Our target is 3-hydroxybutyryl-CoA dehydrogenase from Streptomyces, or possibly one domain of it. The site combines largely hydrophobic strands with neighboring helices and loops that carry charged side chains.

Here is the target sequence: MSRDIRRVGVVGGGQMGAGIAEVCARAGLDTVVCEVDAVAARDRVAASLDRAVERGKLTRAAARDALDRMVFSGSLEDLADRQLVVEAVVENADAKTEIFTALDKIVEAPDAVLASNTSSLPVELSAPTPWDR

We start from this 74-residue minibinder: QLREDRTPINLAFSLGIRLLLEVWDGDRRVFAETAGSFAEMRRRIRSLDPFVRRAAELMLEAAEEYVEAERRRR

Predicted starting complex, target first:
């Protein structure tokens, strides 16, 4: 592989955003979560990791290592050096557009992947649609 | 505007996220269809550049775990 993903950012620490961040951290990736209520986002991830340990899906050491790879921040500027940034905010087209525009300026690497959570059309009824602003 | 090579990953992730959100709204029949659609999405991302494909795989894994967690809350 000529490149590996190692540094990930997630915008939005709700259930989906926290879940994406947790998966990345458990995969060994350094993960920054941008969320206004950073404490609530961290607590949500910590509780999810605890449940995985209780269910035997994850060792306690691996759960601690995953959480240690995560940083919870209120600033999009902390995403400047990320190779992958996932936008997972609430479903509002204007808010998503503003965030994506900001990320395009903030994220320094020209080959970074910017991904979006969108649900504007029914999946089963839509032809493949290019991602849109 | 965004670069053209970002379109395939956003589309694949959008499809996964859409299915997950419909389950979150409590429709059990949509939840079952969502689980079936993840296999299709994994097939569609196989042709992506390896870097982009890894990103899509991470997002799909998160979506599948979220859907599974919702199923168990019942």
């Amino acid at each position: 592989m000529s490149r590996d993903i190692r540094r990930v950012g997630v915008v939005g620490g709700g259930q989906m955003g926290a879940g994406i961040a947790e998966v990345c951290a458990r995969a060994g990736l350094d993960t920054v979560v941008c969320e206004v209520d950073a404490v609530a986002a961290r607590d949500r991830v910590a509780a999810s990791l605890d449940r995985a340990v209780e269910r035997g899906k994850l060792t306690r050491a691996a759960a601690r290592d995953a959480l240690d790879r995560m940083v919870f921040s209120g600033s999009l500027e902390d995403l400047a050096d990320r190779q992958l940034v996932v936008e997972a905010v609430v479903e509002n087209a204007d808010a998503k557009t503003e965030i994506f525009t900001a990320l395009d300026k903030i994220v320094e690497a020209p080959d970074a992947v910017l991904a979006s959570n969108t649900s504007s059309l029914p999946v089963e009824l839509s032809a493949p649609t290019p991602w849109d602003r | 505007q965004l670069r053209e090579d970002r379109t395939p990953i956003n589309l694949a992730f959008s499809l996964g996220i859409r299915l997950l959100l419909e389950v979150w709204d409590g429709d059990r029949r949509v939840f079952a269809e969502t689980a079936g659609s993840f296999a299709e999405m994994r097939r569609r991302i196989r042709s992506l550049d390896p870097f982009v494909r890894r990103a899509a795989e991470l997002m799909l894994e998160a979506a599948e775990e979220y859907v599974e967690a919702e199923r168990r809350r019942r």

Every structure and outcome here is a computed prediction, with no assay behind it. Initially, the binder meets the target mainly through its first strand, nearby loops and second helix. Each candidate edits the best binder so far, the current lead.

## Candidate 1

We begin with R to P at position 18, a loop residue that rests on target S119 and hydrogen-bonds to the backbone of L121. This binder should, by prediction, bind far more avidly than the starting design, and it becomes the current lead.

The proline makes no lasting contact, but the pose shifts, and binder L11 and F13 form backbone hydrogen bonds with target L114 and S116. A stiffer loop may favor this strand pairing.

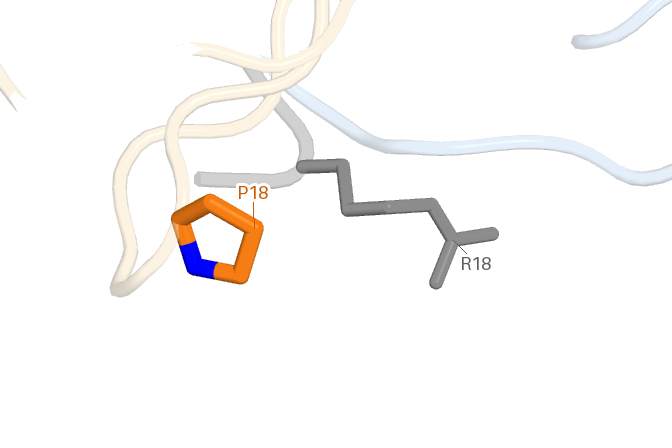
R to P at position 18, with the old binder overlaid on the new pose, the old side chain gray and the new orange; target residues, otherwise blue, are too distant to draw. Throughout, dashed lines are the polar contacts of just the one model drawn; a bond that most other predictions lack is treated as absent in the text.

## Candidate 2

Next come F to A at position 13, R to W at 29 and E to S at 65. Binder F13 pairs with the backbone of target S116 and T118, binder R29 has no stable partner, and binder E65 forms a salt bridge with target R26. The prediction is that this binder may well bind less avidly, so we leave it.

The pose moves, and only the T118 bond survives among those contacts. Binder L11 also loses its pairing. Weakened strand pairing is a plausible cause, though no single edit can be blamed.

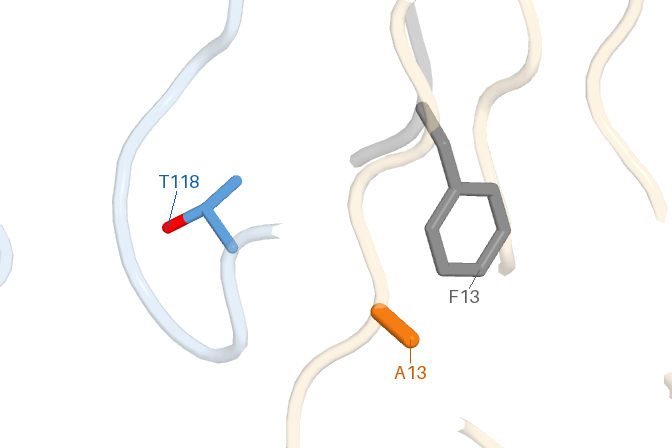
F to A at position 13 beside target T118, with the old binder overlaid on the new pose.

## Candidate 3

Now take P to L at position 8, in the first strand against target L114, and I to V at 17, a loop position without lasting contact. The predicted binding verdict is favorable, and both edits carry forward.

Leucine reaches target L114 and W131, while valine stays unengaged. The pose shifts again, rearranging the strand pairing and bringing binder L2 and R3 onto target D104. Leucine probably suits a strand better than proline, but the two edits are not tested separately.

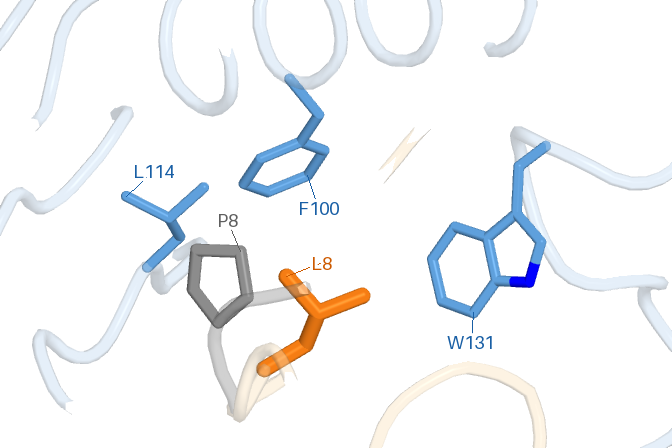
P to L at position 8 with target F100, L114 and W131, the old binder overlaid on the new pose.

## Candidate 4

Here we have T to W at position 7 and S to E at 14. The threonine touches target V113 and pairs with L114; the loop serine grazes target S119. These edits yield a binder predicted to grip just as firmly as the current lead, which stays.

Tryptophan adds contact with target D111 and a backbone bond to A112, and glutamate settles against S119. Binder R6 loses its own bond to target A112, perhaps cancelling the gains.

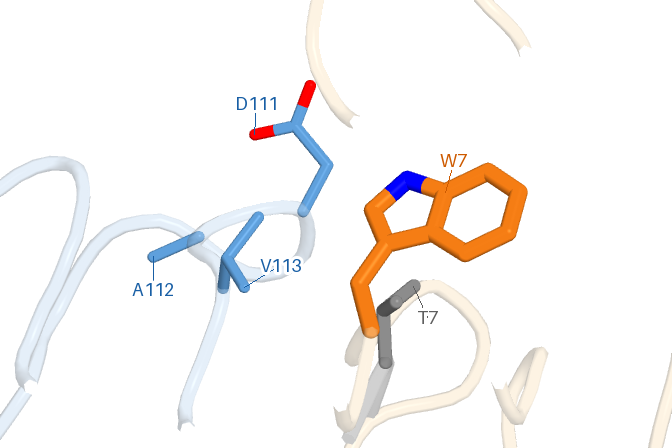
T to W at position 7 with target D111, A112 and V113.

## Candidate 5

Consider E to R at position 65, reversing the charge on the second helix's partner for target R26. Incorporating it is not expected to alter affinity, and we keep the current lead.

Two positive charges now sit close together at no apparent cost, suggesting that the salt bridge contributes little.

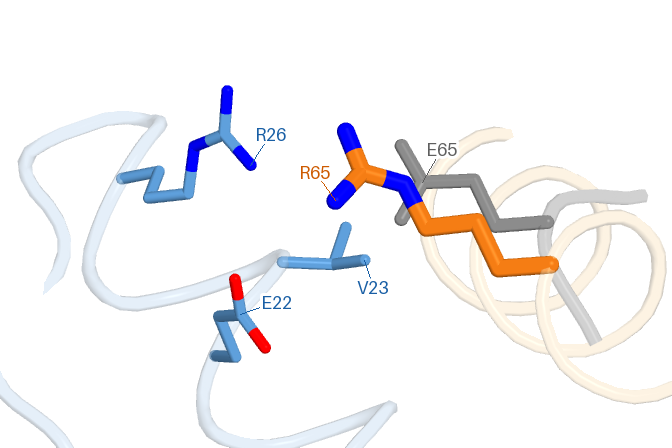
E to R at position 65 with target E22, V23 and R26.

## Candidate 6

Next door is Y to R at position 66, where the ring lies against target Q15, M16 and S119. This binder is predicted to bind as avidly as the current lead, and is not adopted.

Arginine still touches target Q15 and M16, reaches L121 and hydrogen-bonds to Q15, while binder E70 loses its bond there. Its long stem may substitute for the ring.

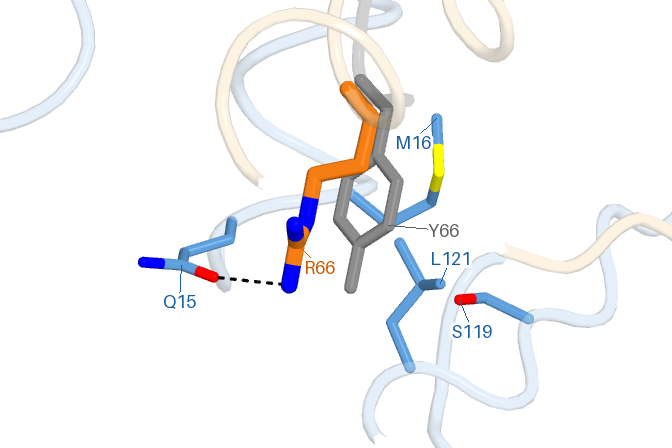
Y to R at position 66 with target Q15, M16, S119 and L121.

## Candidate 7

We try L to I at position 8, which contacts target L114 and W131, and L to Q at 20, in the second strand brushing target E124. As modelled, the binder may well bind just as before, so neither edit stays.

Isoleucine keeps both partners and adds target F100; glutamine only skims target L125. Either hydrophobic shape seems adequate at position 8.

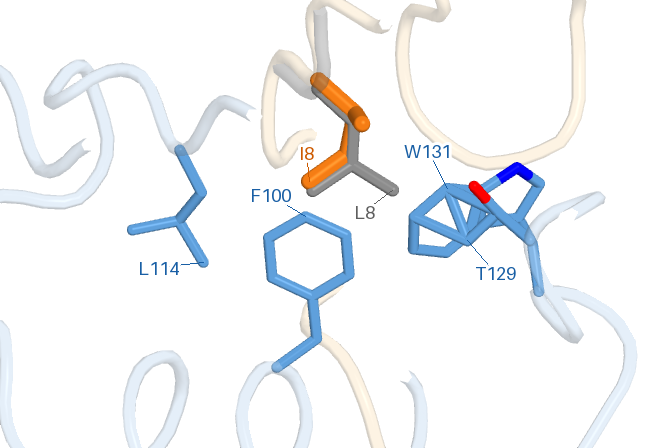
L to I at position 8 with target F100, L114, T129 and W131.

## Candidate 8

This candidate combines L to A at position 8, R to F at 29 and A to L at 62. Position 8 touches target L114 and W131, position 29 in the third strand is unengaged, and position 62 in the second helix meets target I20. The computed binding verdict is strongly unfavorable, and we discard it.

Alanine loses target W131 and scarcely reaches L114. Phenylalanine finds no partner, while leucine adds target V23. Lost hydrophobic packing at 8 or crowding at 62 could be responsible.

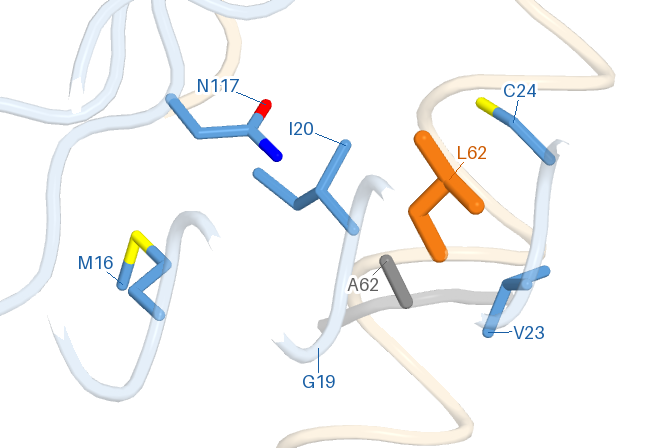
A to L at position 62 among target M16, G19, I20, V23, C24 and N117.

## Candidate 9

Now we have R to K at position 3, R to V at 54 and E to M at 61. The first, in a loop, touches target P110 and forms a salt bridge with D104; the two helix residues touch target I5 and V23, respectively. The resulting binder is predicted to grip less firmly, so the current lead stands.

Those packing partners remain, but lysine trades the salt bridge for a hydrogen bond to the target backbone. That may matter more than the accompanying loss of binder E65's bridge, which seemed dispensable earlier.

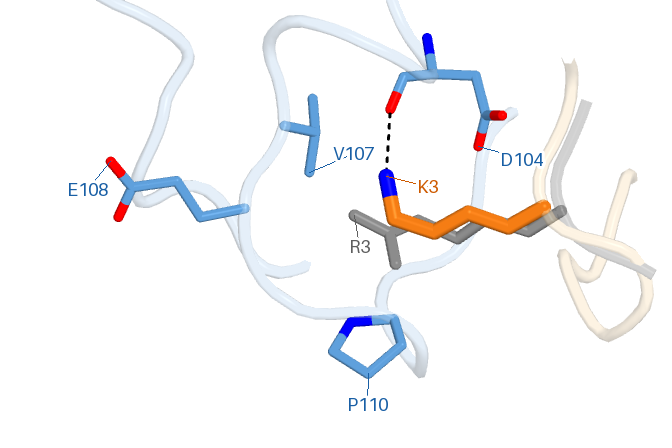
R to K at position 3 with target D104, V107, E108 and P110.

## Candidate 10

Along the helix, we make A to L at position 55, against target L84, and E to W at 65, opposite target R26. Incorporating these is expected to reduce affinity, and both are dropped.

Leucine keeps target L84, while tryptophan loses the salt bridge and merely grazes target S48. Binder I9 and F13 lose contact with target V113 and M16, so added bulk may be disturbing the first strand.

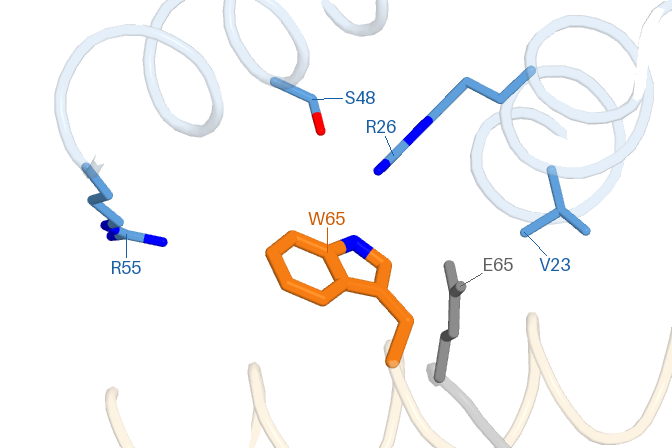
E to W at position 65 with target V23, R26, S48 and R55.

## Candidate 11

We return to the leucine against target L114 and W131, with L to F at position 8. The modelled binder should bind as avidly as the current lead, which we retain.

Like isoleucine, phenylalanine keeps both contacts and adds target F100. This patch appears to accept several large hydrophobic side chains.

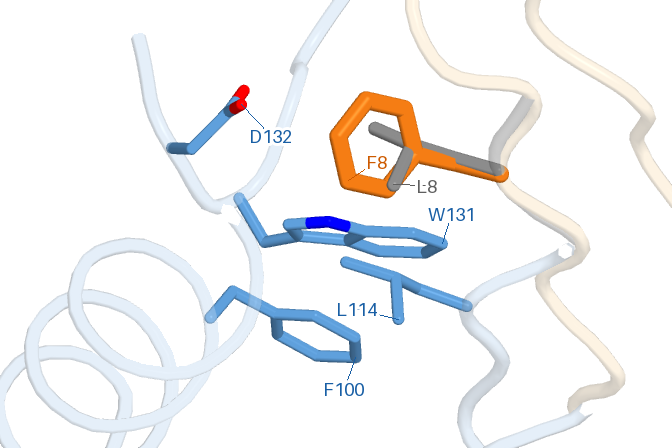
L to F at position 8 with target F100, L114, W131 and D132.

## Candidate 12

Next are D to E at position 27, R to Y at 29 and A to R at 55. The loop aspartate brushes target D132, the arginine is unengaged, and the alanine meets target L84. By prediction, this binder may well bind less avidly, and we set it aside.

Glutamate has no lasting partner, tyrosine engages target T129 and W131, and the new arginine spreads across target I5, L84 and V113. Meanwhile, binder F51 loses target D4, I5 and Q83. Bulk at 55 may again be displacing useful contacts.

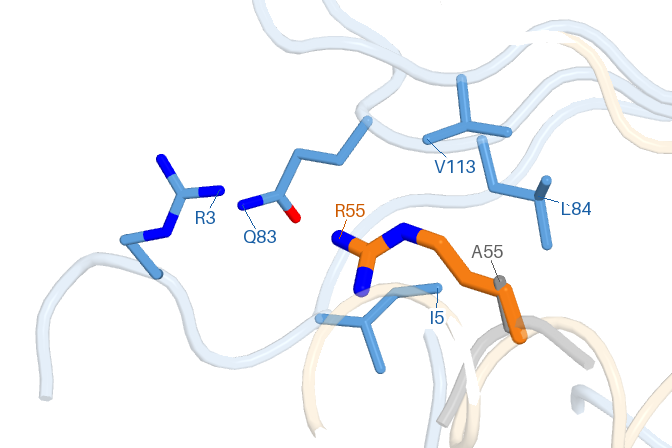
A to R at position 55 with target R3, I5, Q83, L84 and V113.

## Candidate 13

Take R to L at position 3, R to K at 6 and F to L at 13. Both arginines form salt bridges with target D104, and binder R6 also hydrogen-bonds to the target backbone at D104, V107, A109 and A112. The phenylalanine covers target M16 and N117 through S119. The predicted binding verdict is unfavorable, so nothing carries forward.

Position 3 disengages, lysine keeps only the bonds to the backbone of target D104 and V107, and position 13 holds only through its backbone in a shifted pose. Lysine probably cannot reproduce arginine's branching hydrogen bonds, though all three edits may contribute.

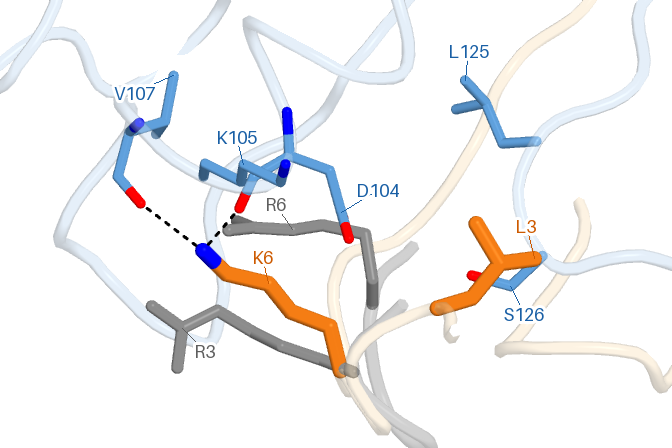
R to K at position 6 and R to L at 3 near target D104, K105 and V107, with the old binder overlaid on the new pose.

## Candidate 14

Here are L to W at position 20, F to G at 51 and L to A at 58. Position 20 skims target E124. On the helix, position 51 nestles among target R3, D4, I5, Q83 and V113, and position 58 meets target C24 and L29. These edits yield a binder predicted to grip far less firmly, and we reject it.

Tryptophan finds target V123, but glycine and alanine hardly reach the surface. The likely cause is losing two hydrophobic anchors together, with glycine perhaps also loosening the helix.

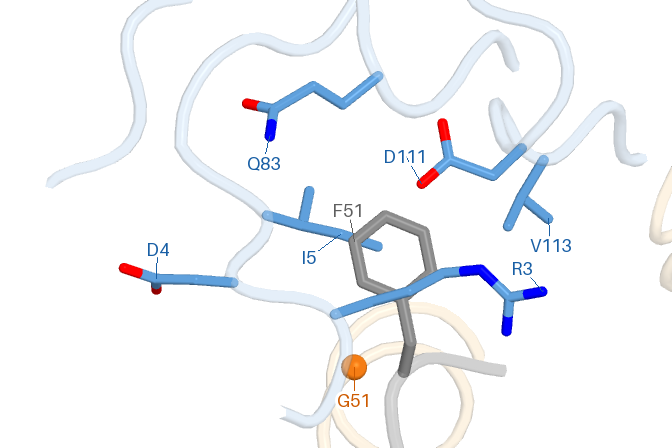
F to G at position 51 with target R3, D4, I5, Q83, D111 and V113.

## Candidate 15

In the second strand, we try L to F at position 20, which brushes target E124, and E to R at 22, which has no stable partner. Incorporating them is predicted to leave affinity unchanged, so the current lead remains.

Phenylalanine rests on target L125, and binder R22 and R29 both form salt bridges with target D132. Such bridges may gain little if they are exposed to water.

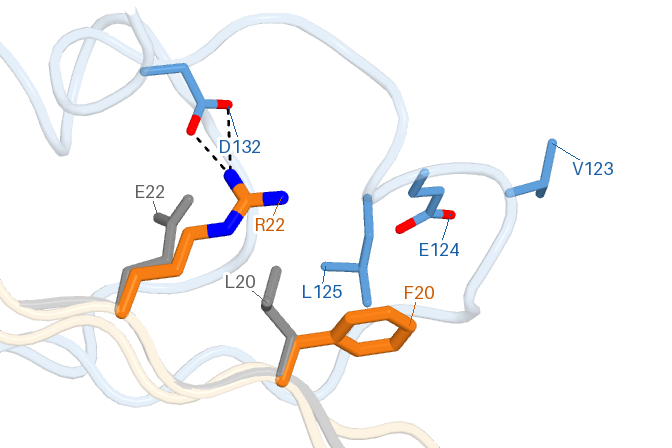
E to R at position 22 and L to F at 20 with target V123, E124, L125 and D132.

## Candidate 16

Now come S to G at position 14, M to Q at 59 and E to R at 65. The serine grazes target S119, and the glutamate pairs with target R26. The helix methionine lies on target A115 and N117, its backbone bonding to the latter. This binder should, as computed, bind more avidly, and it becomes the current lead with all three edits.

Glutamine keeps methionine's contacts and adds hydrogen bonds to target N117 and the backbone of S116. Glycine skims target S120, and arginine touches target V23, near R26. Since the edit at 65 was neutral alone, glutamine's bonds are an attractive explanation, though glycine's flexibility could also help.

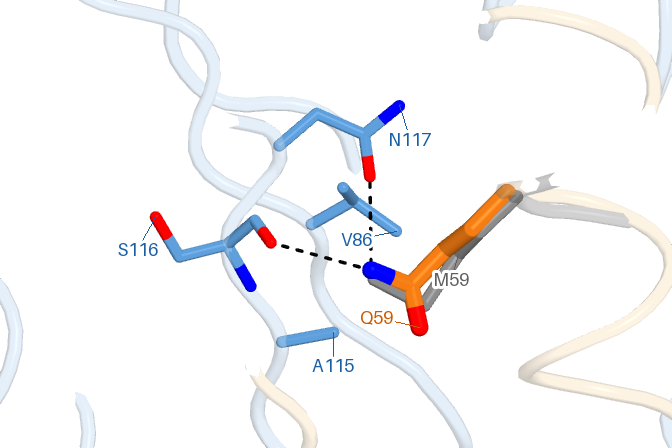
M to Q at position 59 with target V86, A115, S116 and N117.

## Candidate 17

Consider R to W at position 6 and T to I at 7. The arginine holds target D104 and the nearby loop backbone, while the threonine touches target V113 and pairs with L114. Incorporating these is expected to reduce affinity, and neither is kept.

Isoleucine preserves threonine's contacts. Tryptophan lies against target L103, D104, V107 and L114, but loses arginine's salt bridge and hydrogen bonds. Packing apparently cannot replace that polar network.

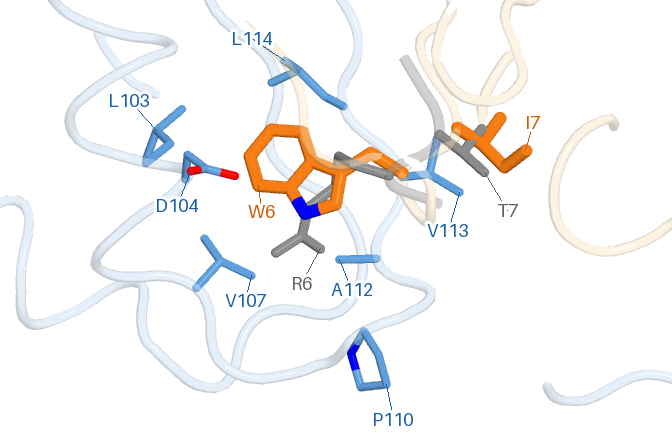
R to W at position 6 and T to I at 7 near target L103, D104, V107, V113 and L114.

## What the predictions favor

The best design is candidate 16, predicted to bind far better than the start. It carries L8, G14, V17, P18, Q59 and R65.

Here is its sequence: QLREDRTLINLAFGLGVPLLLEVWDGDRRVFAETAGSFAEMRRRIRSLDPFVRRAAELQLEAAERYVEAERRRR

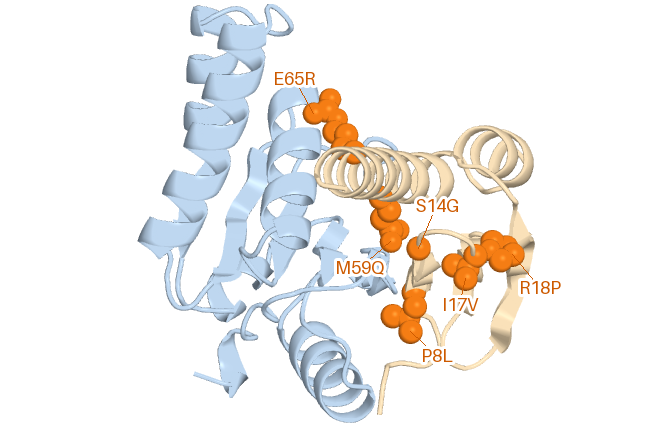
The final complex, with the target pale blue, the binder pale orange and side chains that differ from the start as orange spheres.

The predictions favor a binder whose first strand, through positions 7, 9, 11 and 13, pairs with the target backbone from L114 to S120. Proline at 18 gives the one large gain, apparently by acting on the pose. On the strand, they favor a large hydrophobic residue at 8, whether leucine, isoleucine or phenylalanine, and probably phenylalanine at 13. Just before it, arginines at 3 and 6 appear to suit target D104 and its neighboring loop.

On the helix, they favor hydrophobic anchors at 51 and 58, small residues at 55 and 62, and a hydrogen-bonding glutamine at 59 facing target S116 and N117. Most of these preferences are inferred from combined edits, so hold them with some caution. Positions 20, 65 and 66 tolerate some change, and salt bridges to target R26 or D132 seem to add little. What the predictions discourage is shrinking the anchors, crowding the small helix positions, or giving up the polar network of binder R6.